The target is a bacterial STAS domain-containing protein.

Target sequence: MSGPGATRTRPLPATRGDDVDNRTVRTREAGEGTSVVYITGYLNSLLGEEVAQVVHEVLDTGRPRVVLNFEGTRLINSIGISFIIGIVERMTERDGTLAFCSLNRINQELFRLTGVSRHIRAFDSEEEALAFFARSS

Starting nanobody, numbered sequentially along the chain: EVQLVESGGGLVQAGGSLRLSCAASGFIFDLNIMGWYRQAPGKQRVVVASIDFLNITDYANSVKGRFTISRDNAKNTVYLQMNSLKPEDTAVYYCARLSYTGRGRQFSWGQGTQVTVSS

Computed backbone of the complex, before any changes:
Amino acid sequence: MSGPGATRTRPLPATRGDDVDNRTVRTREAGEGTSVVYITGYLNSLLGEEVAQVVHEVLDTGRPRVVLNFEGTRLINSIGISFIIGIVERMTERDGTLAFCSLNRINQELFRLTGVSRHIRAFDSEEEALAFFARSS
Amino acid sequence: EVQLVESGGGLVQAGGSLRLSCAASGFIFDLNIMGWYRQAPGKQRVVVASIDFLNITDYANSVKGRFTISRDNAKNTVYLQMNSLKPEDTAVYYCARLSYTGRGRQFSWGQGTQVTVSS
């Protein structure tokens, strides 16, 4: 039977098995209305839709500040970028604040080439992104 | 609010040319996938051409070599140059913005502009 008093974190179901779809989306509350979303795996249409849904849910709970953490993101395809762009626009519509962190060099260049970097600050680390939000509050 | 306003449609003889324009507002234009779709009477709306945020284009087989999609991010405008027009190109042409959300693919549409190609 279920235990009492467990901390409520509801990670999306992890893909199992072949680990070619070793993907997860996890969230962490970092205080003061800030959520960190950890994106692990290949950011394609499947993972992209999951990230977008998680951000939608975070915003619906009234958390206006979101960090997308790409430390676990190996590759991003064109559809994955499209979902990230959708998140950028959703955050703007909700007057939320969005930052990225921990992009590897390939994905950093992809965000530069696609123009995403003109609209969203990217930080080398999660700590730097959170410090930025703390100073902007 | 997303707004897409098409212009440039009209009546043209077969073999002629038209250039469609679509003025866009209400979203971050340079980051979005834009496209042209068309709907002939009694038919479903189908893709004609698309252009993504890297300026990678794709075309329906029926228009390859005749139509060219382009965009001007400084003017928030997407274009469709249509050459060597045929009567079967007659349709209402719609500008589209394709976005991706937690509910999947989403389209924003203009009101459409009529293109009529006489034989």

All structures and outcomes here are computed predictions, with no experimental confirmation.

## Variant 1: T101D/G102K

In the binder's CDR3 loop, Thr101 and Gly102 only grazed the target: both lay near its Glu49 and Ala52, with Thr101 also near Phe83 and Gly102 near Gln53. Computed against the starting design, T101D/G102K was positive for binding and became the incumbent.

Asp101 remained peripheral, while Lys102 settled against target Ala52, Gln53 and His56. That added contact may explain the gain, though neither mutation was tested alone.

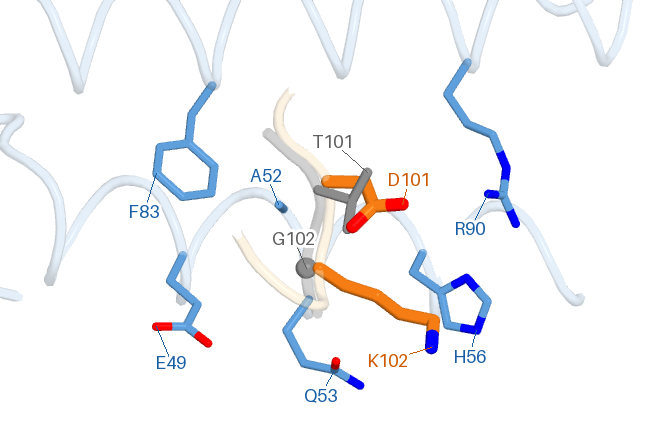
T101D/G102K near target Ala52, Gln53, His56 and Phe83, with old side chains in gray, new ones in orange and target residues in blue. The close-ups each come from a single predicted structure, whose polar contacts are dashed; a bond that most other predictions lack is treated as absent in the text.

## Variant 2: N32R/Y100W

Asn32 in CDR1 hydrogen-bonded to target Glu89, and Tyr100 in CDR3 rested on target Ile79, Ser82 and Phe83. Once N32R/Y100W was introduced, the predicted interaction weakened sharply.

The binder could no longer be placed reliably. Both replacements are larger, so either may have crowded a snug site.

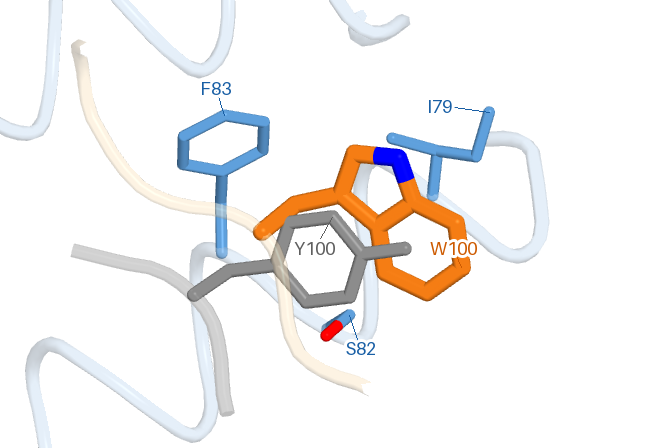
Y100W beside target Ile79, Ser82 and Phe83.

## Variant 3: Y100V/K102T

This pair shortened binder Tyr100, which covered target Ile79, Ser82 and Phe83, and binder Lys102, which lay along target Ala52, Gln53 and His56. Predicted binding worsened greatly.

No dependable model of the complex emerged. Valine cannot span the surface an aromatic ring covers, which is a plausible cause, but the threonine may have contributed.

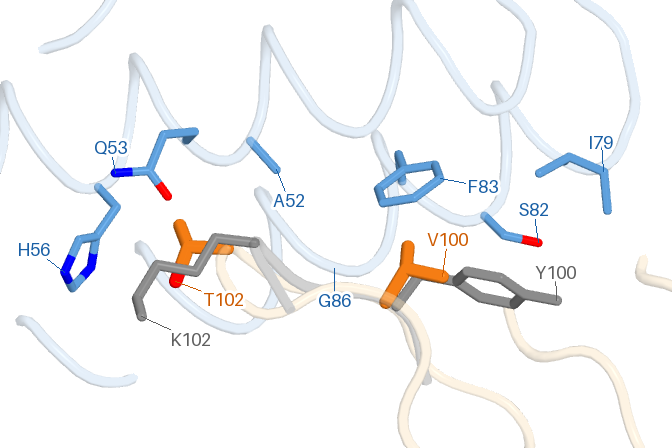
Y100V/K102T with target Ala52, Gln53, His56, Ile79, Ser82 and Phe83.

## Variant 4: K102A

Here binder Lys102 alone was trimmed where it met target Ala52, Gln53 and His56. The modelled interface came out better than the incumbent's, and K102A was carried forward.

Ala102 still touched Gln53 and His56, and its backbone gained a hydrogen bond to Gln53. A methyl group may let the loop nestle against this helix without the cost of immobilizing a long side chain. The positive charge was apparently unnecessary.

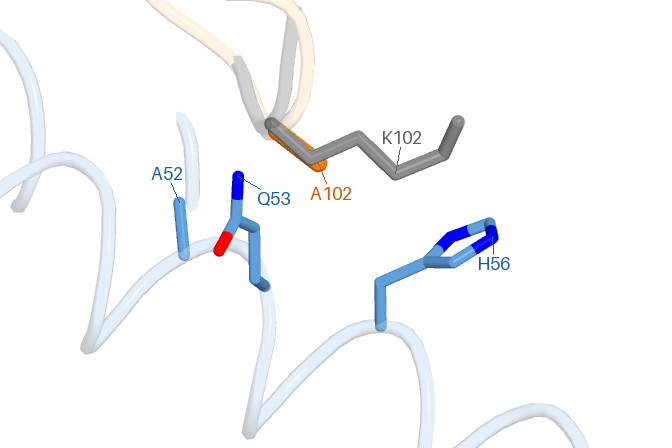
K102A against target Ala52, Gln53 and His56.

## Variant 5: F53Y

Phe53 in CDR2 sat on a largely nonpolar patch formed by target Ile81, Ile85 and Thr114. With F53Y, the predicted interaction was essentially unaffected, so the incumbent stayed.

Tyrosine kept those contacts and added a hydrogen bond to the backbone of target Ser78. A hydroxyl must give up bonds to water to make such a contact, which may have cancelled the benefit.

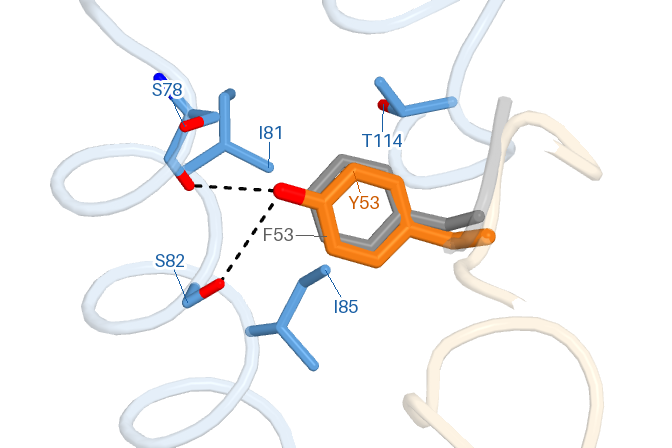
F53Y with target Ser78, Ile81, Ile85 and Thr114.

## Variant 6: L31D

Leu31 in CDR1 was tucked among target Ile85, Gly115, Val116 and His119. The L31D change seemed to hurt predicted binding badly.

The prediction gave no trustworthy binding arrangement. Aspartate probably both removed hydrophobic contact and put a charge where burying one is costly.

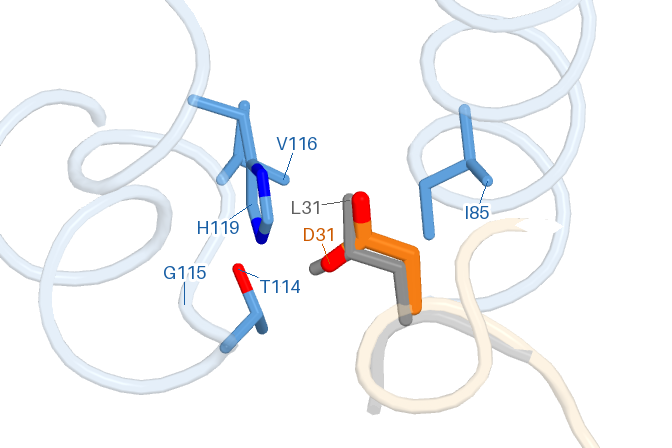
L31D, overlaid on the earlier design's pose, among target Ile85, Gly115, Val116 and His119.

## Variant 7: D30E/L98I

Asp30 in CDR1 formed a salt bridge with target Arg118 and a hydrogen bond with His119, while Leu98 in CDR3 had no consistent target contact. Computed against the incumbent, D30E/L98I was positive for binding, and both mutations were kept.

Glu30 preserved both polar interactions and also leaned against His119, while Ile98 stayed out of contact. Glutamate's extra methylene is the likelier explanation, although an indirect effect of Ile98 on loop shape remains possible.

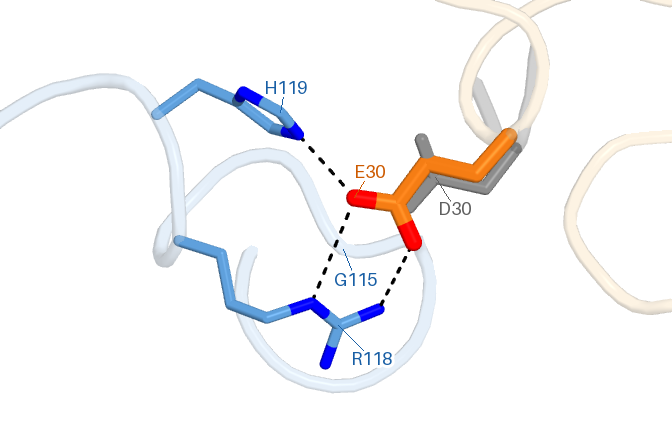
D30E beside target Gly115, Arg118 and His119.

## Variant 8: F53Y/T57I

Binder Phe53, on target Ile81, Ile85 and Thr114, was changed together with Thr57, a CDR2 residue with no lasting target contact. Once F53Y/T57I was introduced, the modelled interaction persisted about as before, and neither mutation was kept.

Tyr53 retained its packing and hydrogen-bonded to both target Ser82 and the Ser78 backbone, while Ile57 did not engage. Again, extra hydrogen bonds brought no clear gain.

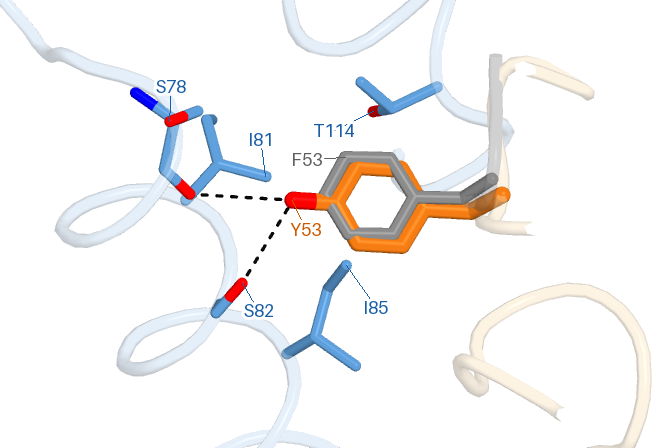
F53Y with target Ser78, Ile81, Ser82, Ile85 and Thr114.

## Variant 9: E30Y/R97S

Binder Glu30 paired with target Arg118 and His119, and Arg97 in CDR3 formed a salt bridge with target Glu89. With E30Y/R97S, predicted binding became far worse.

The binder's position was too uncertain to read contacts from. Removing the charged partners of both Arg118 and Glu89 is a likely cause, though each mutation's share is unknown.

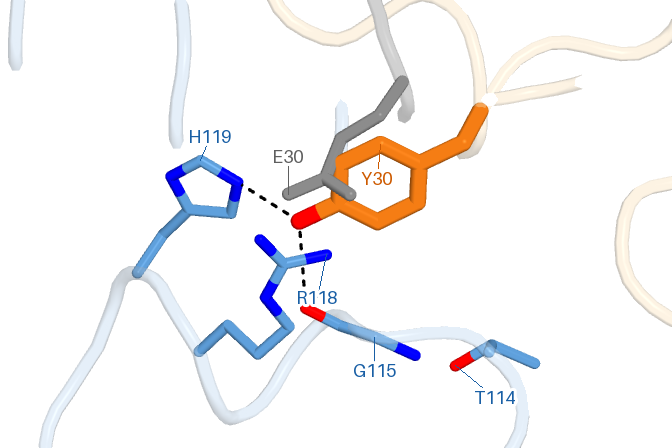
E30Y near target Gly115, Arg118 and His119.

## Variant 10: I28V/L54I

Ile28 in CDR1 lay against target Glu89 and His119, with a backbone hydrogen bond to Glu89. Leu54 in CDR2 contacted target Leu113 and Thr114. The computed interface for I28V/L54I was worse than the incumbent's.

Val28 kept the backbone bond but lost its packing, and Ile54 reached only Thr114. Even conservative swaps alter reach and branching, and these appeared to fit the surface less closely.

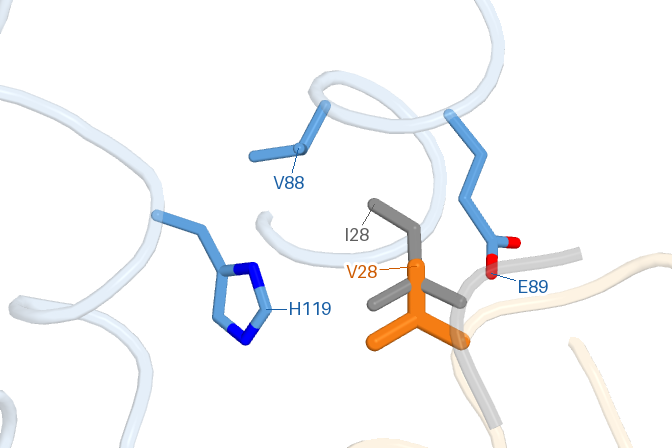
I28V beside target Val88, Glu89 and His119.

## Variant 11: S50R/F53L

In CDR2, Ser50 had no regular target contact, whereas Phe53 covered target Ile81, Ile85 and Thr114. The predicted interaction between the target and the S50R/F53L variant suffered.

Leu53 touched only Thr114, and Arg50 found no partner. The aromatic ring seems necessary to reach both isoleucines, though the arginine may have carried its own cost.

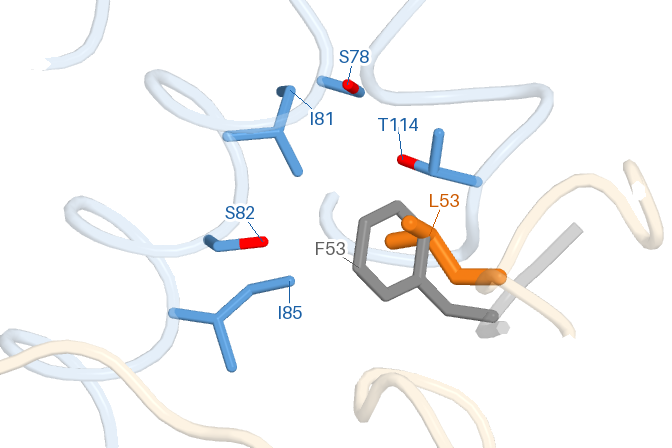
F53L with target Ile81, Ile85 and Thr114.

## Variant 12: L54D/D58S

Binder Leu54 rested on target Leu113 and Thr114, while Asp58, also in CDR2, made no sustained contact. The L54D/D58S change seemed to hurt modelled binding.

Asp54 merely brushed those two residues, and Ser58 remained uninvolved. A carboxylate is probably a poor match for this mostly nonpolar spot.

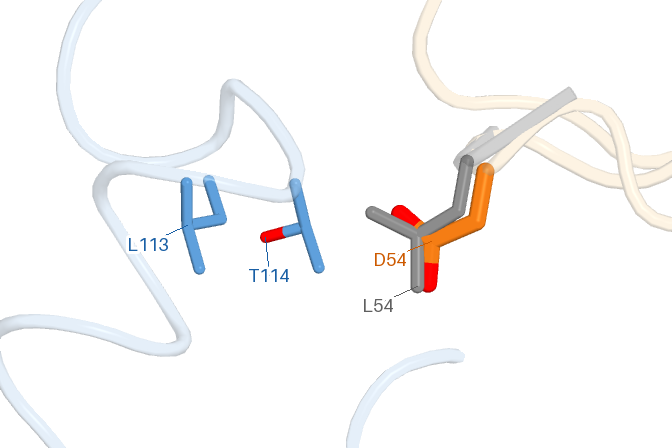
L54D next to target Leu113 and Thr114.

## Variant 13: N32H/A102G

Binder Asn32 hydrogen-bonded to target Glu89. In the current incumbent, Ala102 touched target Ala52 and Gln53 and bonded to the latter through its backbone. Computed against that design, N32H/A102G was strongly negative for binding.

His32 touched Glu89 without the hydrogen bond, Gly102 kept only its backbone bond, and binder Ile28 lost its packing against Glu89. Loosening two separate regions at once may explain the size of the drop.

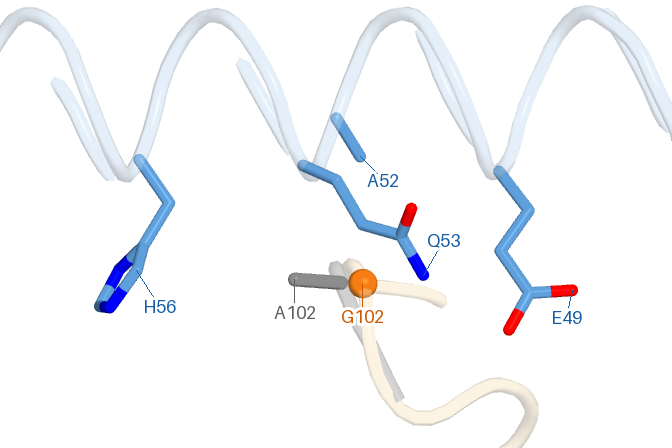
A102G near target Ala52, Gln53 and His56.

## Variant 14: E30Y/L54S

Binder Glu30 engaged target Arg118 and His119, and binder Leu54 met target Leu113 and Thr114. Once E30Y/L54S was introduced, the predicted interaction weakened.

Tyr30 lay against target Gly115, Arg118 and His119, hydrogen-bonding to His119 and the Gly115 backbone, but the salt bridge was gone. Ser54 only skimmed Thr114, and binder Leu31 lost its hold on Gly115 and His119. The tyrosine's new contacts apparently could not offset those losses.

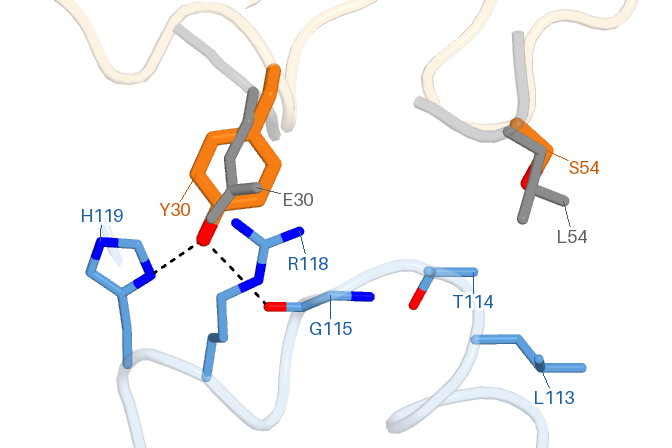
E30Y/L54S with target Leu113, Thr114, Gly115, Arg118 and His119.

## Variant 15: F53Y/G104K

Binder Phe53 sat on target Ile81, Ile85 and Thr114, while Gly104 in CDR3 lightly touched target Glu49 and Phe83. With F53Y/G104K, expected binding worsened steeply.

Tyr53 again added hydrogen bonds to target Ser78 and Ser82, and Lys104 made no stable contact. Binder Ala102 lost its backbone bond to target Gln53, and binder Arg103 came close to the like-charged target Arg90. Since F53Y alone had been neutral, the lysine probably did the damage by reshaping CDR3.

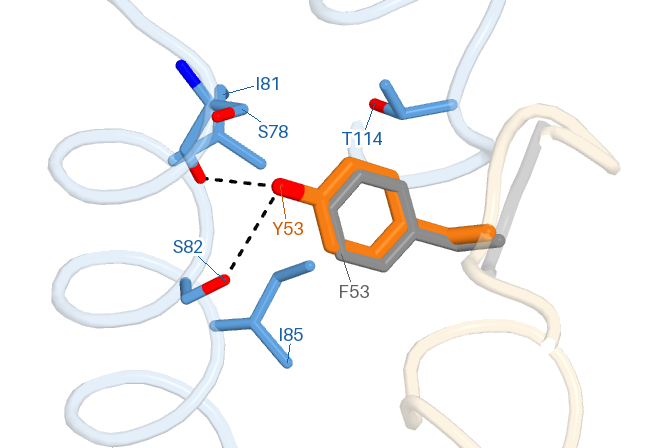
F53Y among target Ser78, Ile81, Ser82, Ile85 and Thr114.

## Variant 16: L54F/G104H

This pair put rings in place of binder Leu54, on target Leu113 and Thr114, and binder Gly104, near target Glu49 and Phe83. The modelled interface was far worse than the incumbent's.

Phe54 kept Thr114 but traded Leu113 for target Ile81 and Leu110. Binder Phe53 gained contact with target Ser82, and binder Asp101 formed a salt bridge with target Arg90. However, His104 did not engage, and binder Ala102 again lost its bond to target Gln53. That repeated loss suggests the loop relies on glycine's small size or flexibility, although position 104 was never changed alone.

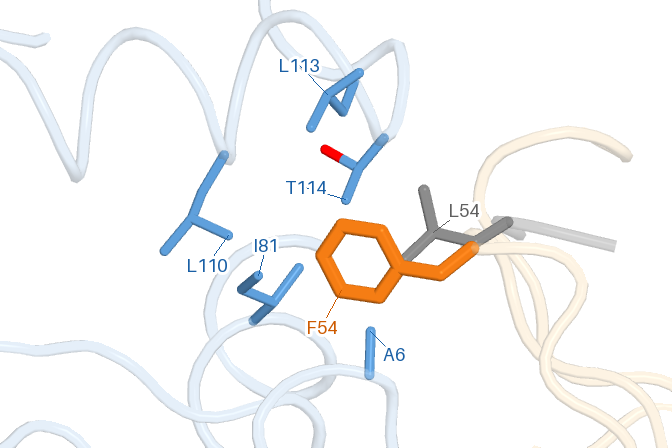
L54F with target Ile81, Leu110, Leu113 and Thr114.

## The final design

The best design was variant 7, carrying D30E/L98I/T101D/G102A relative to the start, and its predicted binding was far better than the original nanobody's.

Final sequence: EVQLVESGGGLVQAGGSLRLSCAASGFIFELNIMGWYRQAPGKQRVVVASIDFLNITDYANSVKGRFTISRDNAKNTVYLQMNSLKPEDTAVYYCARISYDARGRQFSWGQGTQVTVSS

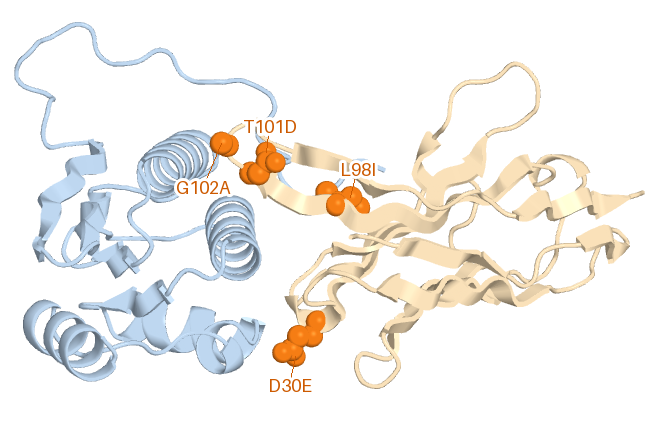
The final complex, with the target in pale blue, the binder in pale orange and side chains that differ from the start as orange spheres.

## What this target wants

The predictions favor closely fitted hydrophobic side chains on this mostly helical surface. Binder Leu31 fits against target Ile85 and Val116, Phe53 against Ile81 and Ile85, Leu54 against Leu113 and Thr114, and Tyr100 against Ile79, Ser82 and Phe83. Tyrosine served about equally well at position 53.

Around that core, they favor specific polar partners. Target Glu89 is held by binder Asn32, Arg97 and the backbone of Ile28, whose side chain adds packing. Target Arg118 and His119 suit an acid at binder position 30, probably glutamate. In CDR3, the preference is for small residues, alanine at 102 and apparently glycine at 104, with the backbone bond to target Gln53 intact.

The predictions argue against a charge at binder position 31. Less directly, because the mutations came in pairs, they also disfavor polar residues at 54, shrinking the rings at 53 or 100, removing the salt bridges, replacing Asn32 and adding bulk at 104. Extra hydrogen bonds alone were no guarantee of better predicted binding.